Researcher: The target is a phage transglycosylase from Clostridium perfringens, and the binder is a nanobody.

Target sequence: MKVNCDECKKDFEMEVKVEKINTDVERTYFICPNCSKEYTSVLTNERIRNEQTLMRKYVKEFENTDSIGRKLLLSKKIKNLSEKIAKDIAWLKEKNNY

Starting design: EVQLVESGGGLVQPGGSLTLSCAASGWDVNFFYDAWYRQAPGKKRELVAGIIGRIVEIYMDSVKGRFTISRDNAKNSVYLQMNSLRAEDTAVYYCTALQLLLDIPIFLWYWGQGTLVTVSS

Backbone model:
């Protein structure tokens, strides 16, 4: 994914990196290769990572099905799961003072 | 970075109409899920309307038939047309967008700063 750096205004290709904060909590981030500005995307724990994996499966199925009935069913699942992920991420961010 | 900026909020009488707009700036990305959420004083934030995969529109029950969500892909903008407004629609309205990268474990969830809608006589 191509992004424009807020600091140096140069375009770059996003390369996602993962750092373990502790035994359960991971930080997903990327760095501008031109000015070294770091962008933190999200903190995750095992629950959140499992939810994100399920979301990727739902989205992939949504894009690959021709059935509007199946798309409608997946839309409800995607909406509900996205709200759960957002809530869980917000809780983890607050717990870790991010 | 992506920024979402809402506009179109204001004071309106019951039965009136407003159009909320949400413009995305910064990174040129395709969003999988675009939505409007709202939060009234003393209440939890709730989904109002959303577009999933640019195809499926969803609405909370209390706004069905009154509100319409739409997207202009050329302007990278999302709209909420609000008709037949009621006092209970009074809230701060937030534009949201989700980008998923299917090949890597990253979710980019963007939120605007909110625009106030007040429905009062």
């Amino acid at each position: 994914m191509k992004v424009n750096c807020d600091e140096c205004k140069k375009d770059f290709e996003m390369e996602v990196k993962v750092e373990k904060i502790n035994t359960d909590v991971e930080r997903t981030y990327f760095i501008c290769p031109n000015c070294s500005k770091e962008y933190t995307s999200v903190l995750t724990n095992e629950r959140i990572r499992n939810e994100q994996t399920l979301m990727r499966k739902y989205v992939k199925e949504f894009e690959n099905t021709d059935s509007i009935g199946r798309k409608l069913l997946l839309s409800k699942k995607i909406k509900n799961l996205s709200e759960k992920i957002a809530k869980d991420i917000a809780w983890l961010k607050e717990k870790n003072n991010y | 970075e992506v920024q979402l900026v809402e506009s179109g909020g204001g004071l309106v009488q019951p039965g009136g109409s407003l159009t909320l707009s949400c413009a995305a700036s910064g990174w040129d990305v395709n969003f999988f899920y675009d939505a409007w959420y709202r939060q009234a004083p003393g209440k939890k934030r709730e989904l109002v309307a959303g577009i999933i995969g640019r195809i499926v529109e969803i609405y909370m029950d209390s706004v069905k038939g009154r509100f319409t969500i739409s997207r202009d892909n050329a302007k990278n903008s999302v709209y909420l047309q609000m008709n037949s407004l009621r006092a209970e629609d009074t809230a701060v309205y937030y534009c949201t967008a989700l980008q998923l990268l299917l090949d890597i474990p990253i979710f980019l969830w963007y939120w605007g700063q909110g625009t106030l809608v007040t429905v009062s006589s």

Where does the nanobody sit?

Modeller: All structures and binding outcomes here come from computation rather than measurement. The nanobody covers a helical face of the target, including Met55, Val59, Phe62 and Ile78, and reaches a strand patch around Val3, Phe30 and Tyr39. Numbering runs sequentially along each chain, without an antibody scheme.

Researcher: The starting design is our reference until a candidate beats it. In its CDR3, Ile106 rests against target Val16. Tell me if I106P compromises binding.

Modeller: Yes, predicted binding is severely compromised, and no reliable pose emerges. Proline restricts the backbone and removes its amide hydrogen, so it may distort the loop.

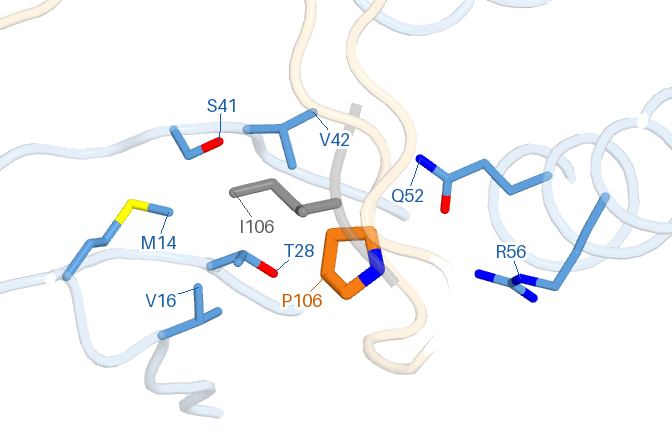
I106P, with the old side chain gray, the new one orange, and target residues including Met14, Val16 and Val42 blue. The close-ups each come from a single predicted structure, whose polar contacts are dashed; only those that persist from model to model count as bonds in the text.

Researcher: Gly53, in CDR2, only grazes target Phe62. Any binding penalty from G53S?

Modeller: Yes, a large predicted penalty, with no trustworthy placement of the binder. Glycine may be needed because space is tight, or because the loop takes a shape that other residues resist.

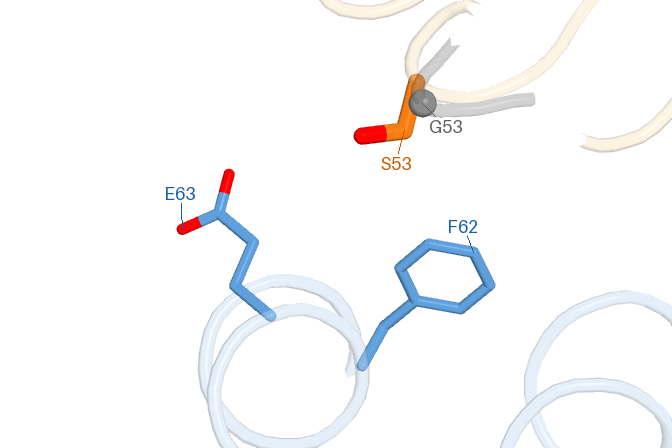
G53S beside target Phe62 and Glu63.

Researcher: Trp27, in CDR1, lies against target Val3, Phe30 and Tyr39 and hydrogen-bonds to the backbone of Asn4. Gln99, in CDR3, touches target Met1. If W27Y+Q99V went into the binder, would the complex be more or less stable?

Modeller: Far less stable, by prediction. The pose is too uncertain to read contacts from, and this pair alone cannot show which substitution is responsible.

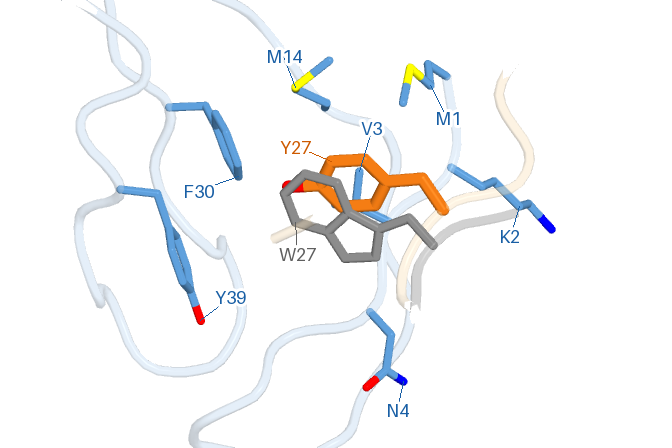
W27Y from this pair, with target Val3, Asn4, Phe30 and Tyr39.

Researcher: Does W27Y alone, at that same strand patch, reduce binding to the target?

Modeller: Yes, it sharply reduces predicted binding, again without a dependable pose, so the damage doesn't require Q99V. Tyrosine is aromatic, but probably cannot reproduce both the indole's broad surface and its hydrogen-bond geometry.

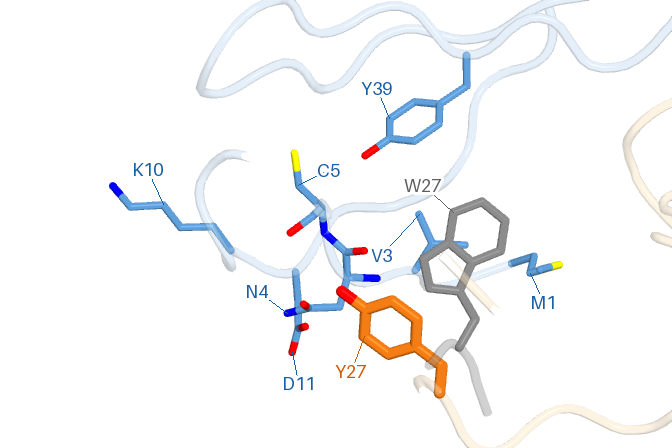
W27Y laid onto the reference pose, near target Val3, Asn4 and Tyr39.

Researcher: Back in CDR3, Ile106 meets target Val16, while Phe107 meets target Gln52 and Met55. How would I106R+F107Y change the binder's engagement?

Modeller: It greatly weakens modelled engagement and leaves the binding arrangement unresolved. A charge at a hydrophobic contact could be costly, but so could the added hydroxyl, and their effects aren't separated.

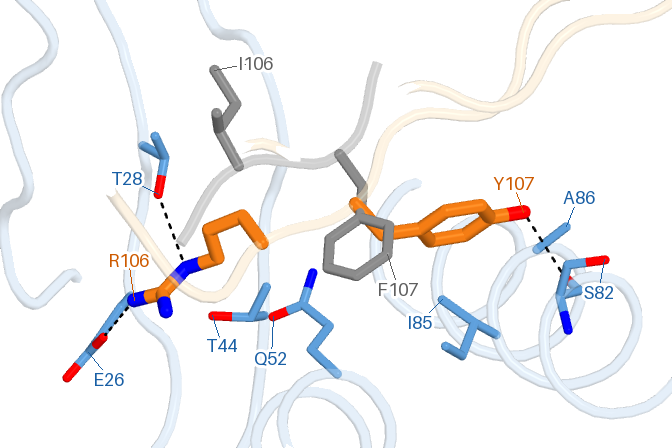
I106R+F107Y, with target residues including Thr28, Thr44 and Gln52.

Researcher: Phe32, in CDR1, nestles among target Val59, Phe62 and Ile78, while binder Trp27 covers the strand patch. Does the binder bind better with W27F+F32I?

Modeller: No, it is predicted to bind far worse, with no credible pose. Both side chains shrink, and position 27 loses its side-chain hydrogen-bond donor, so two patches may loosen together.

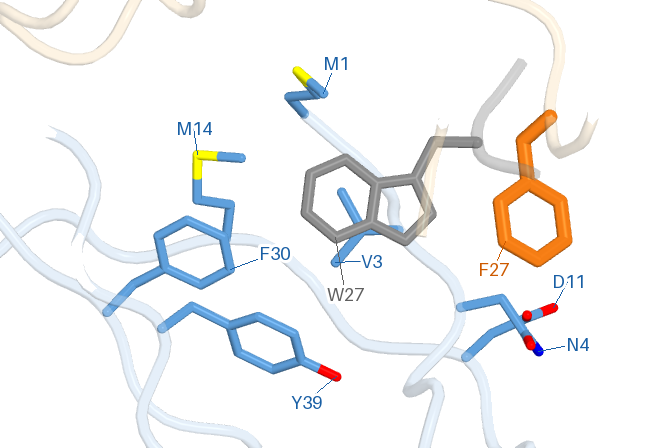
W27F laid onto the reference pose, near target Val3, Phe30 and Tyr39.

Researcher: F32M changes only the ring facing target Val59, Phe62 and Ile78. Tell me if it compromises binding.

Modeller: Yes, computed binding suffers badly, and the binder's position is uncertain. Methionine is hydrophobic but flexible, which suggests this spot needs the shape of a flat, rigid ring. The starting design remains the reference.

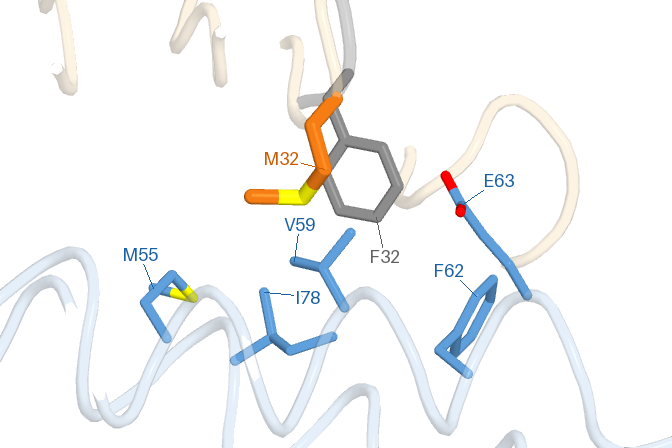
F32M among target Val59, Phe62 and Ile78.

Researcher: In CDR3, Ile106 contacts target Val16 and Trp109 contacts target Ser82. Any binding penalty from I106L+W109Y?

Modeller: None; it's a predicted bonus, and this candidate becomes the reference. Leu106 now meets target Met14, Tyr109 keeps the Ser82 contact, and binder Leu98 picks up target Met55. The loop may settle more comfortably, though neither substitution can take the credit alone.

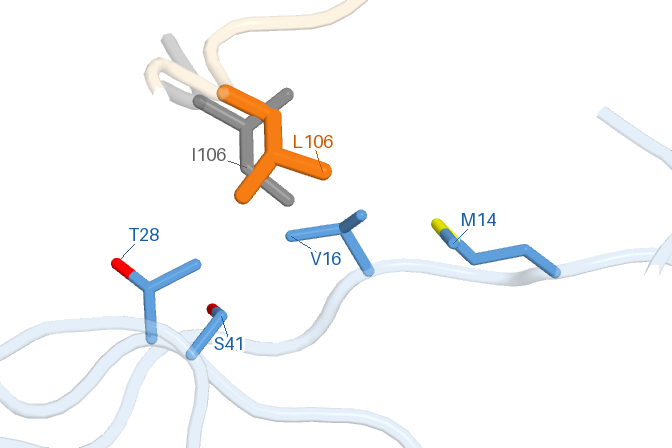
I106L, with target Met14, Val16, Thr28 and Ser41.

Researcher: In this reference, binder Phe32 touches target Val59, Phe62, Glu63 and Ile78. With F32I, would the complex be more or less stable?

Modeller: Less stable, as modelled. Of those partners, Ile32 retains only Val59, and a new contact between binder Leu106 and target Val16 doesn't compensate. The shorter, branched side chain apparently cannot span the patch as the ring does.

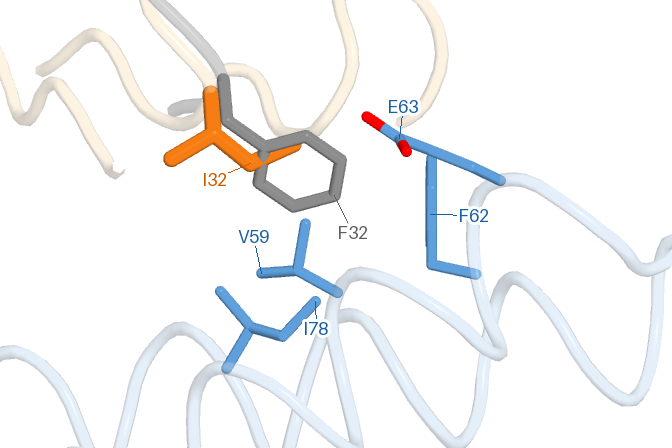
F32I facing target Val59, Phe62, Glu63 and Ile78.

Researcher: Val56, in CDR2, sits against target Phe62, Leu72 and Ser75. Does V56I reduce binding?

Modeller: No, predicted binding holds at about the same level. Ile56 keeps those partners and adds target Lys71, while binder Leu98 loses target Met55. There seems to be room for the extra carbon but little reward, so the reference keeps valine.

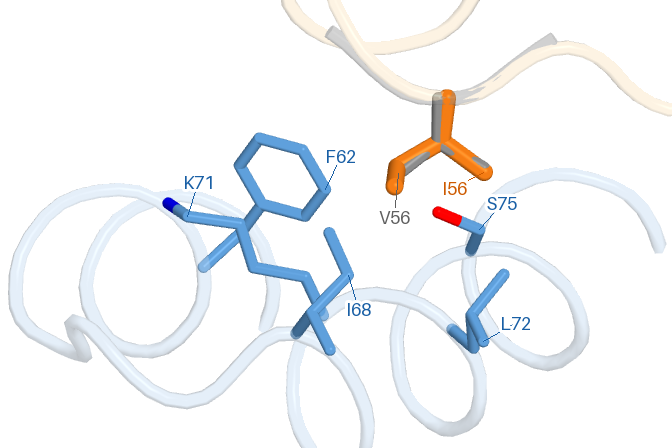
V56I beside target Phe62, Lys71, Leu72 and Ser75.

Researcher: Binder Trp27 now touches target Met1 as well as Val3, Phe30 and Tyr39, and still bonds to Asn4. How would W27V change engagement?

Modeller: It weakens predicted engagement. Val27 merely brushes target Lys2. Binder Glu1 also loses its backbone hydrogen bond to target Asp6, and binder Leu98 and Leu108 part from target Met55 and Ser41, respectively. Valine is probably too small to anchor this edge of the interface.

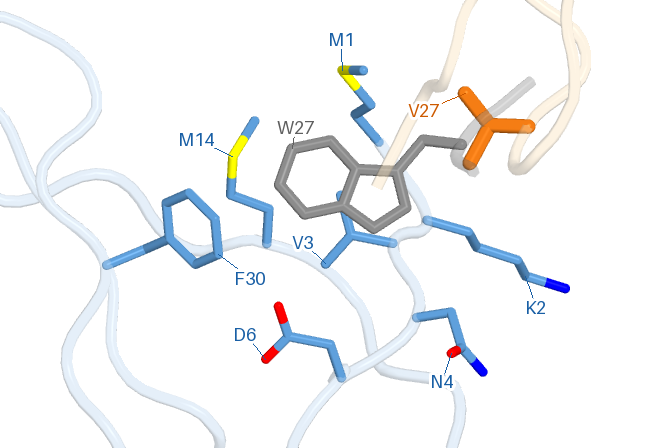
W27V, with target residues including Lys2, Val3, Asn4 and Phe30.

Researcher: Leu100, in CDR3, leans on target Val59. Does the binder bind better with L100D?

Modeller: Yes, it is predicted to bind better, and L100D joins the reference. Asp100 forms a salt bridge with target Arg56. Binder Leu106 gains target Val42, while binder Phe107 reaches target Val59 and makes a backbone hydrogen bond to Gln52. Pairing with a positive charge seems more useful here than leucine's hydrophobic contact, especially with Phe107 covering Val59.

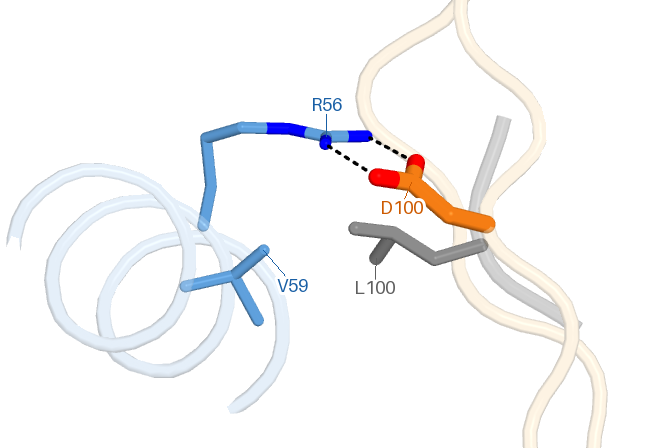
L100D beside target Arg56 and Val59.

Researcher: Binder Gly53 still only skims target Phe62. Tell me if G53A compromises binding.

Modeller: Yes, predicted binding is heavily compromised. Ala53 presses against Phe62, binder Val29 and Tyr109 gain target Met1 and Ala86, respectively, and binder Val56 loses target Ser75. Those contacts don't explain so large a drop. As with serine, crowding or backbone strain is plausible.

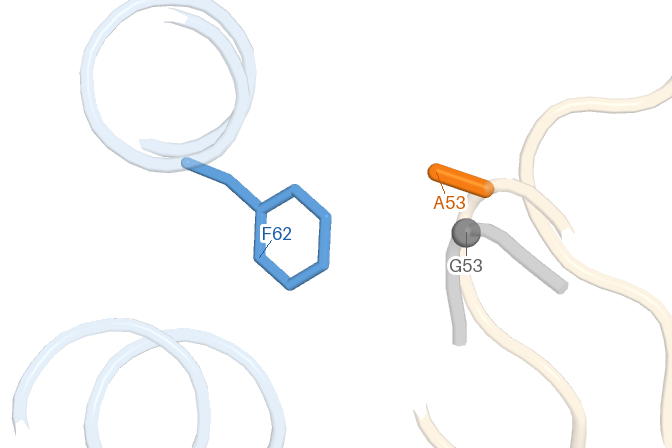
G53A next to target Phe62.

Researcher: With binder Gly53 near target Phe62 and binder Asp100 paired with target Arg56, is there any penalty from G53S+D100Y?

Modeller: Yes, a steep computed penalty. Ser53 contacts Phe62, and Tyr100 lies against Arg56 without the salt bridge. Other contacts shift, with binder Ile58 moving from target Lys79 to Ser75. G53S alone is very damaging in the starting design, so it may explain much of this; the cost of D100Y isn't isolated.

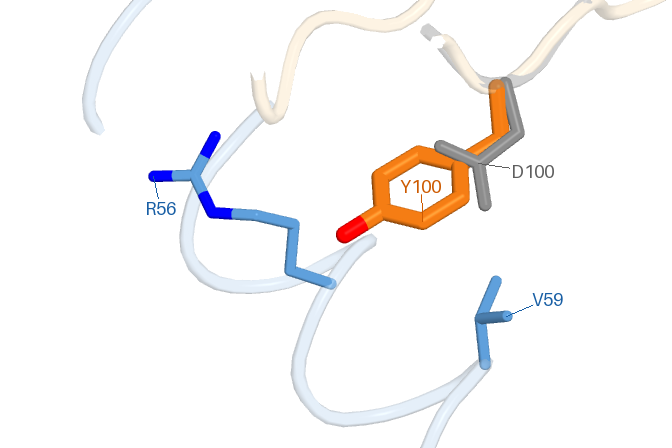
D100Y from this pair, with target Arg56 and Val59.

Researcher: Binder Trp27 holds target Val3, Asn4, Phe30 and Tyr39, and binder Val56 touches target Phe62 and Ser75. If W27I+V56F went in, would the complex be more or less stable?

Modeller: The prediction is less stable. Phe56 adds target Lys71 and Leu72, but Ile27 hardly reaches target Met1 and Lys2, and binder Ile58 loses target Lys79. Losing the indole is the likelier cause, given the other Trp27 candidates, though V56F may contribute.

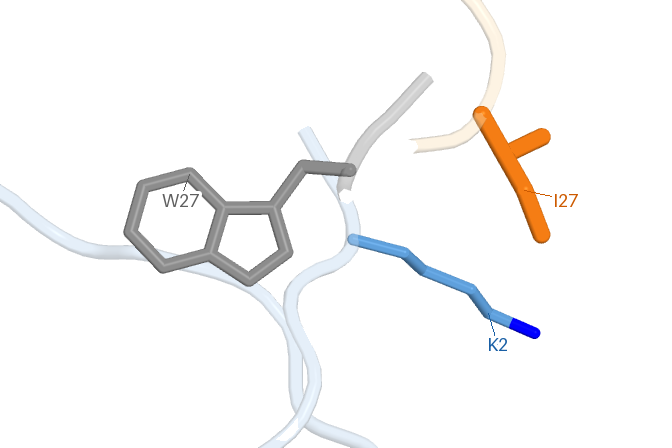
W27I near target Lys2, with the reference binder laid onto the candidate's pose.

Researcher: Binder Phe32 still spans target Val59, Phe62, Glu63 and Ile78. Does F32L reduce binding?

Modeller: Yes, it reduces expected binding. Leu32 keeps just Val59, and binder Tyr109 trades target Ser82, Ile85 and Ile89 for Ala86. Like methionine and isoleucine, leucine seems to offer hydrophobicity without the necessary shape.

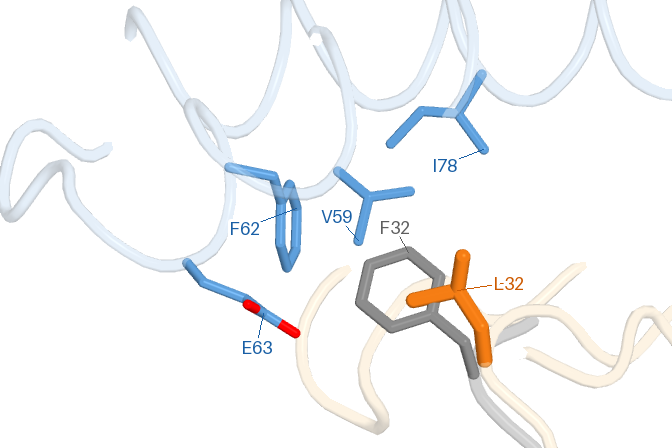
F32L among target Val59, Phe62, Glu63 and Ile78.

Researcher: Ile104, in CDR3, rests on target Val16. How would I104T change engagement?

Modeller: It strengthens predicted engagement, so the substitution is kept. Thr104 still touches Val16 and adds a backbone hydrogen bond to target Arg56. Binder Val29 gains target Met1, and binder Tyr109 exchanges target Ile85 and Ile89 for Ala86. Threonine keeps isoleucine's branching while being smaller and more polar, which may let the loop approach the arginine.

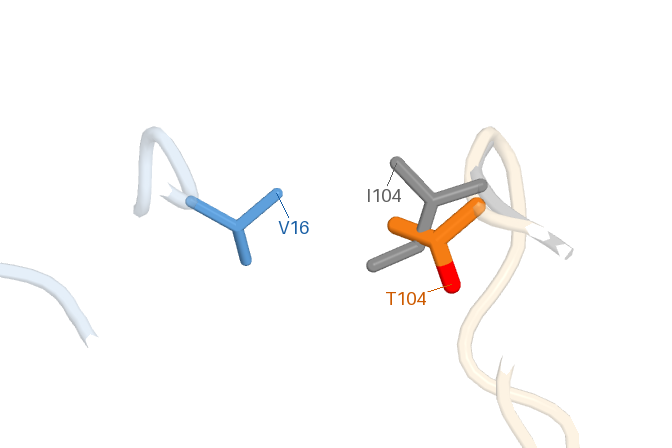
I104T beside target Val16.

Researcher: Which design comes out best overall?

Modeller: The one carrying L100D+I104T+I106L+W109Y, all in CDR3. It is predicted to bind far better than the start, with a confidently modelled interface.

Its sequence is: EVQLVESGGGLVQPGGSLTLSCAASGWDVNFFYDAWYRQAPGKKRELVAGIIGRIVEIYMDSVKGRFTISRDNAKNSVYLQMNSLRAEDTAVYYCTALQDLLDTPLFLYYWGQGTLVTVSS

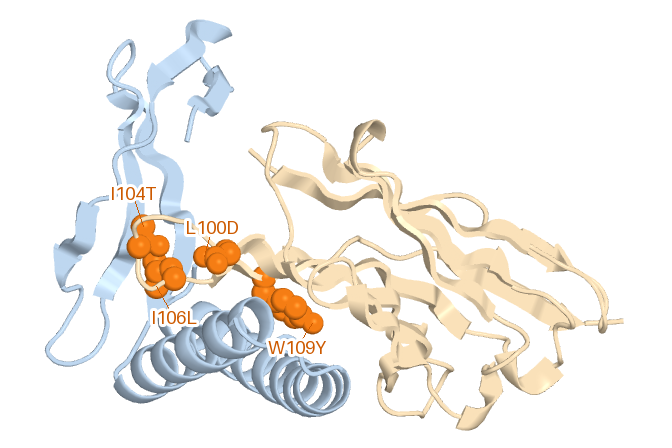
The whole final complex, with the target pale blue, the binder pale orange, and side chains that differ from the start as orange spheres.

Researcher: What does this target want from a binder?

Modeller: The predictions favor two aromatic anchors in CDR1: Trp27 on the target's strand patch, hydrogen-bonded to Asn4, and Phe32 on the helical patch formed by Val59, Phe62 and Ile78. In CDR2, they favor glycine at 53, close to target Phe62, while 56 accepts valine or isoleucine.

In CDR3, they favor polar partners for target Arg56, namely aspartate at 100 and threonine at 104. These sit alongside hydrophobic packing from binder Leu106 and Phe107, with Leu106 and Tyr109 supported only as a pair.

They argue against shrinking Trp27, replacing Phe32 with an aliphatic side chain, adding even a methyl at Gly53, or putting proline at 106. Arginine at 106 with tyrosine at 107 also fares poorly. Extra contacts alone are an unreliable guide: the favored designs preserve the anchors and the glycine while matching the target's local charge.